The target was a helicase-associated domain-containing protein from Bacteroidota.

Target sequence: MTQYKIDKLELLGIDWSIYVRPGWEKQYEELVRFKKKNGHCRVPQKFKENKSLANWVSIQRRDKYKLSEEQIEKLNAVGFIWKVLKR

Starting antibody Fv, each chain numbered sequentially: VH: EVQLLESGGGVVQPGGSLRLSCAASGFTSRFYEMNWVRQAPGRGLEWVSAILMNPTQTYYADSVKGRFTISRDNSKNTLYLQMNSLRAEDTAVYYCAKNDYDKDGSSSGDAMAYWGQGTLVTVSS VL: DIVMTQSPLSLPVTPGEPASISCRSSQSLLDDDGKIRLDWYLQKPGQSPQLLIYLASNRASGVPDRFSGSGSGTDFTLKISRVEAEDVGVYYCMQSLYAPMTFGQGTRLEIK

All structures and outcomes here were computed predictions, untested by experiment.

## Trial 1: light-chain Y98L

Light-chain Tyr98, in CDR-L3, lay against target Lys86 and Arg87. With Y98L in place, the binder was predicted to fall far behind the starting design, which remained the incumbent. Leucine reached only Lys86, and the backbone hydrogen bonds from light-chain Leu97 and Ala99 to that lysine disappeared. The broad aromatic ring probably helped hold the two backbones together.

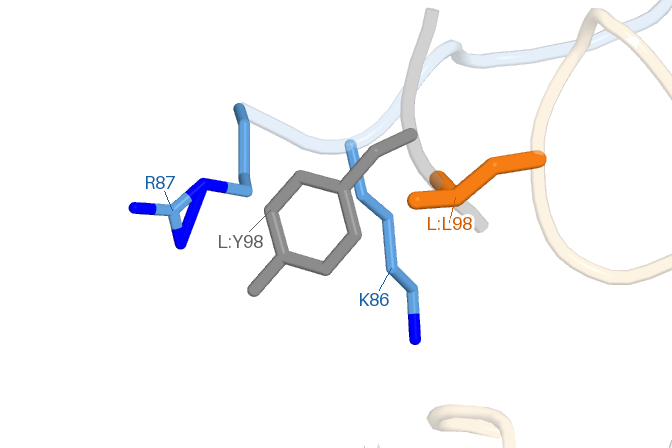
Light-chain Y98L beside target Lys86 and Arg87, with the old side chain gray, the new one orange and target residues blue. These views use one predicted model apiece and draw its polar contacts as dashes; only those that persist from model to model count as bonds in the text.

## Trial 2: heavy-chain M53P

Heavy-chain Met53, in CDR-H2, nestled among target Lys64, Ile72 and Trp82. Applied to the incumbent, M53P strongly disfavored predicted binding. No reliable pose emerged, so there were no new contacts to inspect. Proline restricts the backbone and lacks an amide hydrogen, which may have distorted the loop.

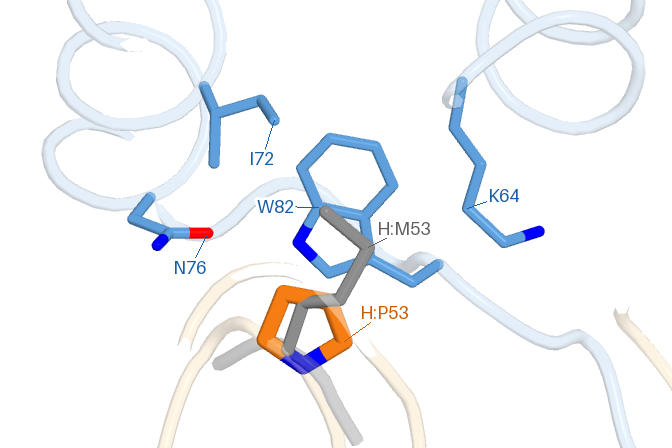
Heavy-chain M53P with target Lys64, Ile72, Asn76 and Trp82.

## Trial 3: heavy-chain D110K, light-chain L97K

Heavy-chain Asp110, in CDR-H3, formed a salt bridge with target Lys83, while light-chain Leu97 touched target Lys86 and hydrogen-bonded to it backbone to backbone. Predicted affinity for the double variant dropped sharply, and its placement was uncertain. Both replacements put positive charge near target lysines, making repulsion plausible, though neither could be blamed individually.

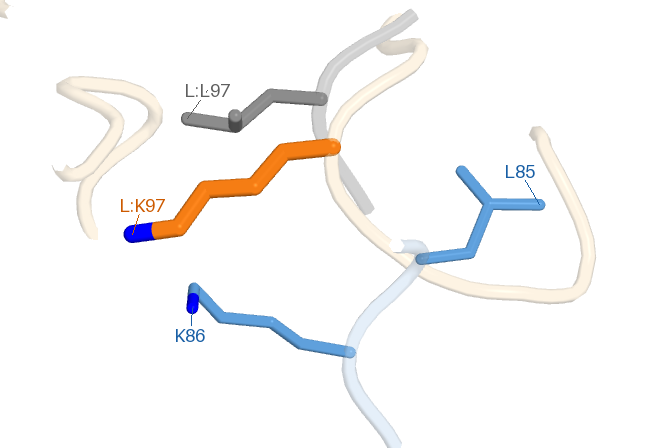
Light-chain L97K with target Leu85 and Lys86.

## Trial 4: heavy-chain Q57L and K103V

Heavy-chain Gln57, in CDR-H2, hydrogen-bonded to the backbone of target Phe80 and Trp82; heavy-chain Lys103 only grazed target Tyr65. With Q57L and K103V in place, the modelled binder badly underperformed the incumbent and found no convincing pose. Leucine's side chain cannot make glutamine's hydrogen bonds, a likely cost, although K103V could also have contributed.

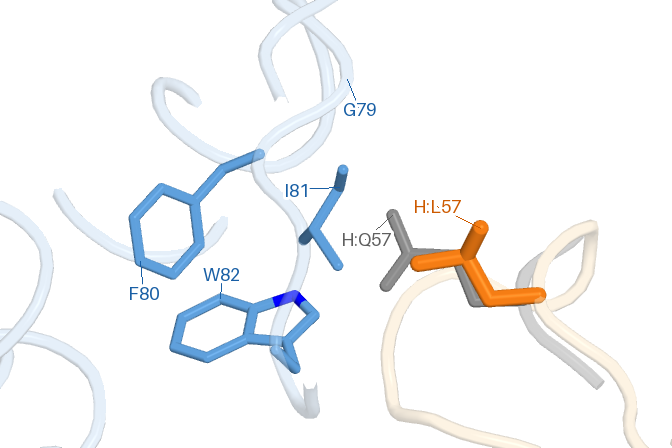
Heavy-chain Q57L overlaid near target Phe80, Ile81 and Trp82.

## Trial 5: heavy-chain S106G, light-chain S96V

Heavy-chain Ser106, in CDR-H3, had no consistent target contact, and light-chain Ser96 just brushed target Leu85. Together, S106G and S96V favored predicted binding, and this variant became the incumbent. Glycine made no lasting contact either, and valine still only brushed Leu85, so the contacts did not explain the gain.

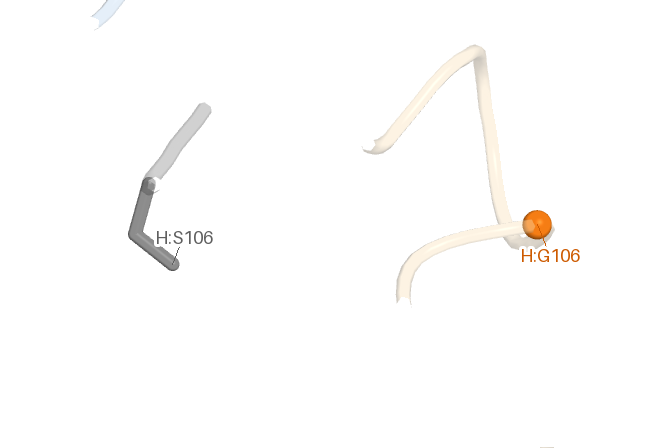
Heavy-chain S106G in an overlay, with no target residue near enough to draw.

## Trial 6: heavy-chain M53V

Heavy-chain Met53 now rested on target Ile72 and Trp82, its backbone hydrogen-bonding to target Asn76. Predicted affinity for the M53V variant stayed about the same, and methionine was retained. Valine contacted target Lys64, Ile72 and Trp82 without the Asn76 bond, while salt bridges shifted elsewhere. A smaller hydrophobic side chain was apparently adequate for this patch.

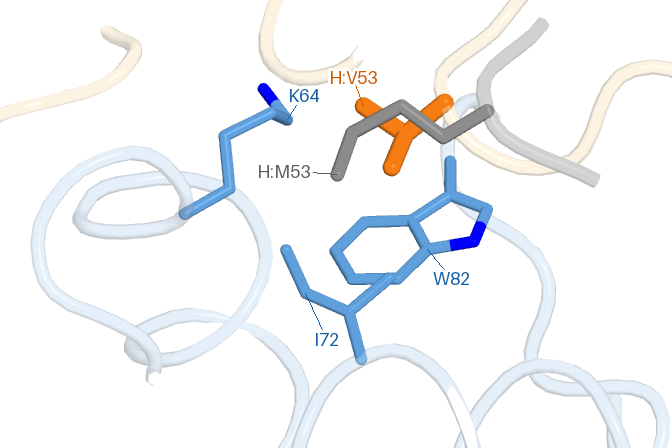
Heavy-chain M53V with target Lys64, Ile72 and Trp82.

## Trial 7: heavy-chain M53W and Q57Y

These replacements changed both Met53, on target Ile72 and Trp82, and Gln57, bonded to the target backbone at Phe80 and Trp82. With both in place, the binder was expected to bind far more weakly than the incumbent. No dependable pose was found. Two large rings may have crowded the site, or losing glutamine's bonds may have been enough.

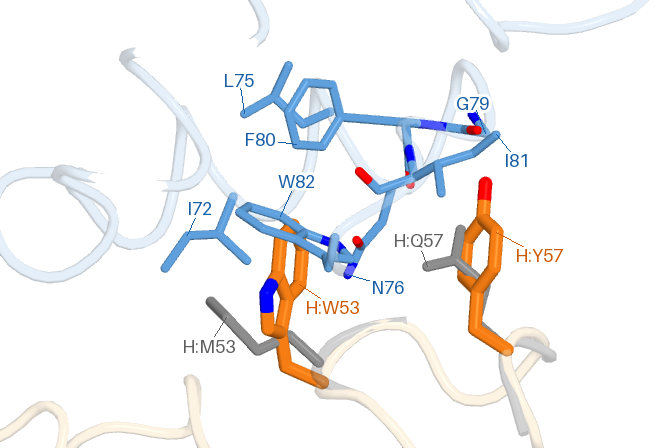
Heavy-chain M53W and Q57Y overlaid near target Ile72, Asn76, Phe80 and Trp82.

## Trial 8: light-chain Y98K

Light-chain Tyr98 still spanned target Lys86 and Arg87. Applied to the incumbent, Y98K disfavored binding in the prediction. Lysine touched only Lys86, and light-chain Ala99 lost its backbone bond to that residue. Both leucine and lysine had given up Arg87, suggesting that the ring's flat surface mattered; lysine also brought positive charge to an already positive segment.

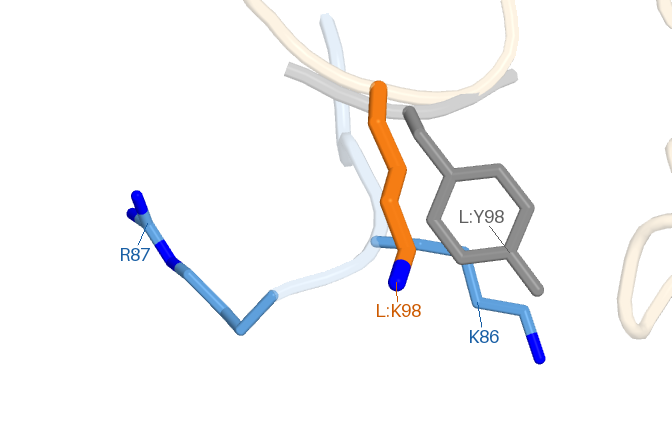
Light-chain Y98K with target Lys86 and Arg87.

## Trial 9: light-chain D32S and M101Y

Light-chain Asp32, in CDR-L1, touched target Gln45 and formed a salt bridge with target Lys86; light-chain Met101 leaned on target Leu85. Computed affinity for this variant fell steeply. Serine hydrogen-bonded to Gln45 and tyrosine to target Lys83, but the salt bridge vanished, along with both CDR-L3 backbone bonds to Lys86. The new bonds were apparently poor compensation for loosening the hold on that lysine.

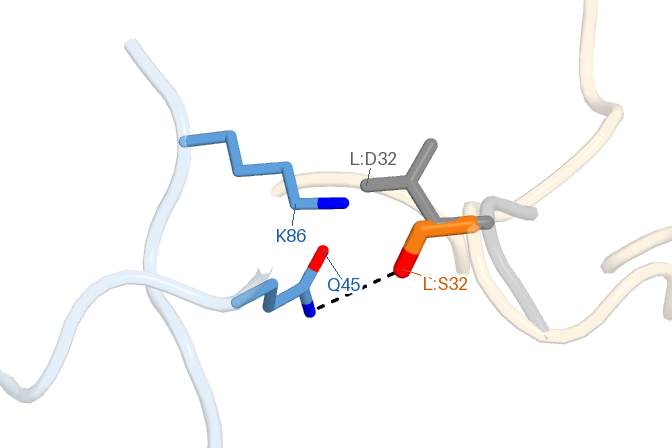
Light-chain D32S with target Gln45 and Lys86.

## Trial 10: light-chain D31A and D32N

Light-chain Asp31 lay at the edge of contact with target Lys86, next to the salt bridge from Asp32. With D31A and D32N in place, the binder was predicted to underperform the incumbent. Alanine made no regular contact, and asparagine touched and hydrogen-bonded to target Gln45 but left Lys86. Asparagine has roughly aspartate's shape, so lost negative charge at one or both positions was the likely cause.

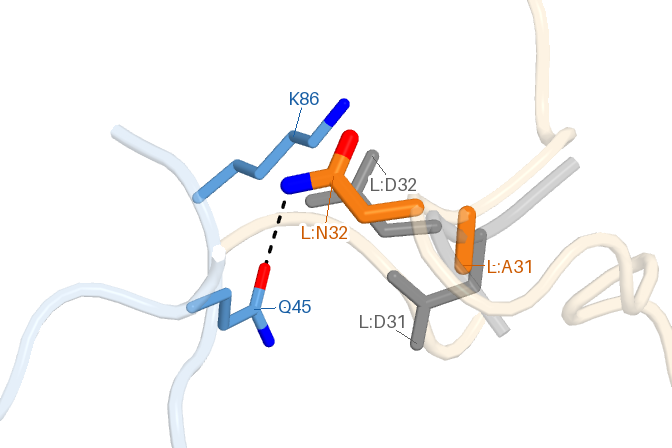
Light-chain D31A and D32N with target Gln45 and Lys86.

## Trial 11: heavy-chain Q57M

Here heavy-chain Gln57, the partner of the target's Phe80 and Trp82 backbone, was replaced alone. Q57M heavily disfavored modelled binding. Methionine settled against target Ile81, both hydrogen bonds were lost, and heavy-chain Tyr59 no longer bonded to the backbone of target Lys83. Since methionine is similar in size, the amide was probably what mattered, consistent with the earlier leucine and tyrosine variants.

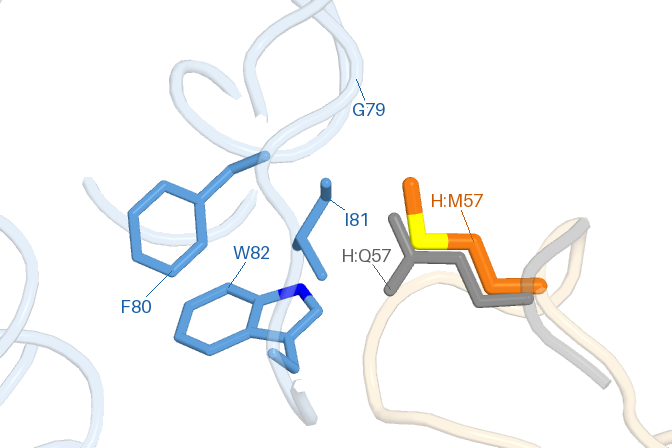
Heavy-chain Q57M with target Phe80, Ile81 and Trp82.

## Trial 12: heavy-chain F31Y, light-chain D32S

Heavy-chain Phe31, in CDR-H1, sat against Glu69 and Ile72 on a target helix, and light-chain Asp32 contacted target Gln45 and Lys86. Predicted affinity for the pair of replacements went down. Tyrosine kept Ile72 and hydrogen-bonded to Glu69, whereas serine lost the salt bridge and scarcely reached Gln45. Every variant lacking Asp32 had fared worse, casting suspicion on D32S, though it was never tested alone.

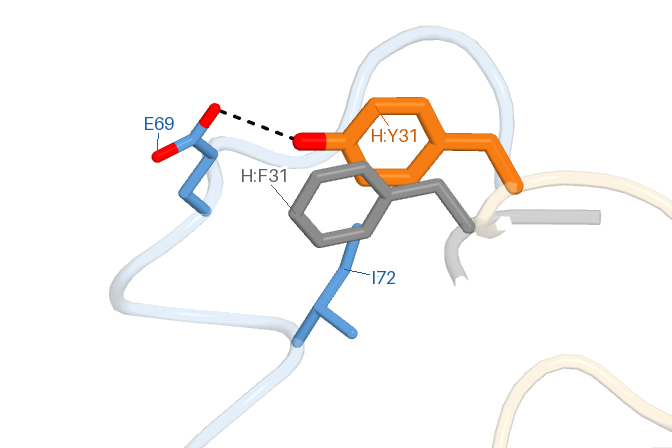
Heavy-chain F31Y with target Glu69 and Ile72.

## Trial 13: heavy-chain N54D, light-chain M101V

Heavy-chain Asn54 touched target Asn76, and light-chain Met101 touched target Leu85. With N54D and M101V in place, the binder appeared to match the incumbent in predicted binding, and neither was carried forward. Both new residues kept the same partners, suggesting that these contacts tolerated a similarly shaped residue and a smaller hydrophobic one, respectively.

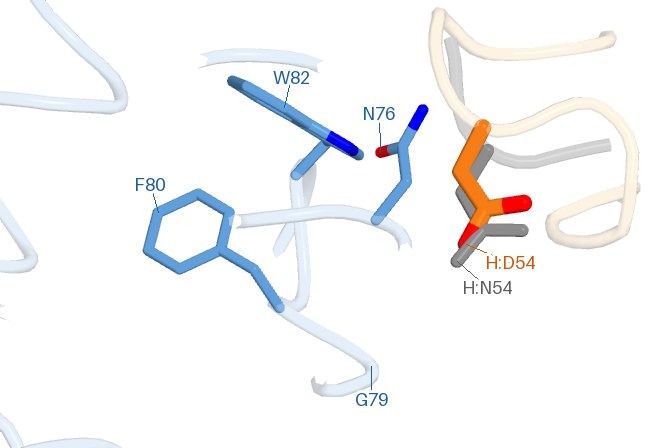
Heavy-chain N54D with target Asn76, Phe80 and Trp82.

## Trial 14: heavy-chain Y101R

Heavy-chain Tyr101, in CDR-H3, lay against target Lys64 and Tyr65. Applied to the incumbent, Y101R favored computed binding and was kept. Arginine retained only Tyr65, while heavy-chain Arg30 gained a salt bridge to target Glu69. Arginine can interact well with aromatic rings, which might have helped. That Arg30 bridge had also appeared in unimproved variants, so the contacts offered no firm explanation.

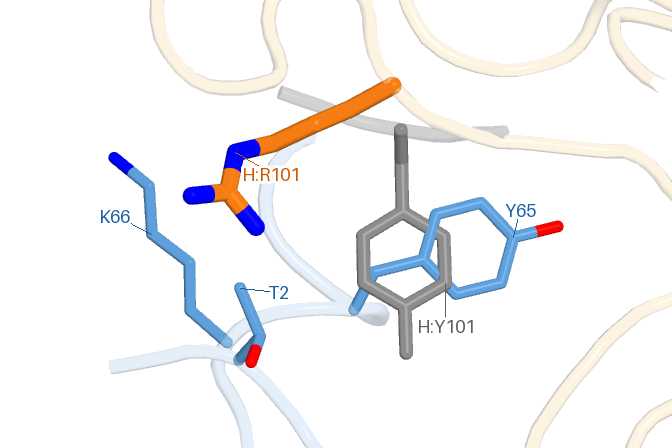
Heavy-chain Y101R in an overlay with target Thr2, Tyr65 and Lys66.

## Trial 15: heavy-chain G109E

Heavy-chain Gly109, in CDR-H3, made only marginal contact with target Tyr65. Predicted affinity for the G109E variant declined, and glycine stayed. Glutamate came just within reach of target Arg62 but formed no salt bridge. The contacts explained little; perhaps the loop needed glycine's flexibility or small size.

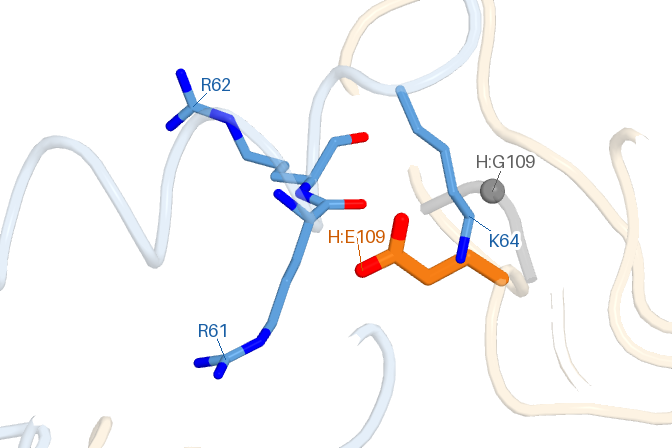
Heavy-chain G109E with target Arg61, Arg62 and Lys64.

## Trial 16: heavy-chain F31H and M53F

Heavy-chain Phe31 contacted target Glu69 and Ile72, while Met53 touched target Lys64, Ile72 and Trp82 and bonded through its backbone to target Asn76. With F31H and M53F in place, the binder was predicted to outbind the incumbent, and it took over. Histidine hydrogen-bonded to Glu69 and met Ile72 and target Glu73; phenylalanine kept all of methionine's contacts and added target Tyr65. A polar ring plausibly suited the acidic helix, and a nonpolar ring the hydrophobic patch, but their contributions were not separated.

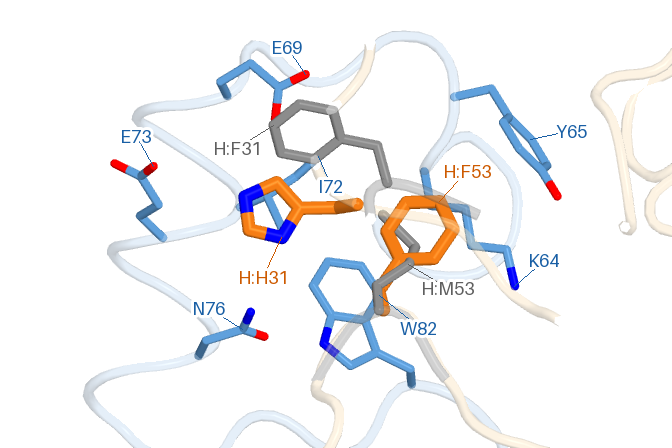
Heavy-chain F31H and M53F with target Lys64, Tyr65, Glu69, Ile72, Glu73, Asn76 and Trp82.

## What the target wanted

The best design carried heavy-chain F31H, M53F, Y101R and S106G and light-chain S96V. It was predicted to bind far better than the start, with a confidently modelled interface.

Final sequence: VH: EVQLLESGGGVVQPGGSLRLSCAASGFTSRHYEMNWVRQAPGRGLEWVSAILFNPTQTYYADSVKGRFTISRDNSKNTLYLQMNSLRAEDTAVYYCAKNDRDKDGGSSGDAMAYWGQGTLVTVSS VL: DIVMTQSPLSLPVTPGEPASISCRSSQSLLDDDGKIRLDWYLQKPGQSPQLLIYLASNRASGVPDRFSGSGSGTDFTLKISRVEAEDVGVYYCMQVLYAPMTFGQGTRLEIK

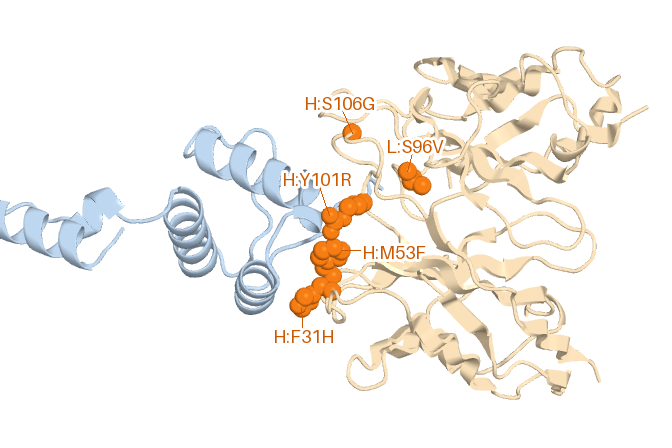
The final complex, with the target pale blue, the binder pale orange and the changed side chains as orange spheres.

Along the target loop from Phe80 to Arg87, the predictions favored backbone hydrogen bonds, supplied by the side chains of heavy-chain Gln57 and Tyr59 and the backbone of light-chain Leu97 and Ala99. They also favored an aromatic ring at light-chain 98 and acidic partners for the target's lysines: light-chain Asp32 for Lys86, and heavy-chain Glu33 and Asp110 for Lys64 and Lys83.

Around target Ile72 and Trp82, they favored a hydrophobic side chain at heavy-chain 53, best as phenylalanine paired with heavy-chain His31. That histidine and heavy-chain Arg30 met the target's acidic Glu69 and Glu73, while arginine was preferred at heavy-chain 101, against target Tyr65.

The predictions argued against replacing heavy-chain Gln57 or light-chain Tyr98, putting proline at heavy-chain 53 or glutamate at heavy-chain 109, and, on evidence from paired replacements only, removing negative charge or adding positive charge near the target's lysines.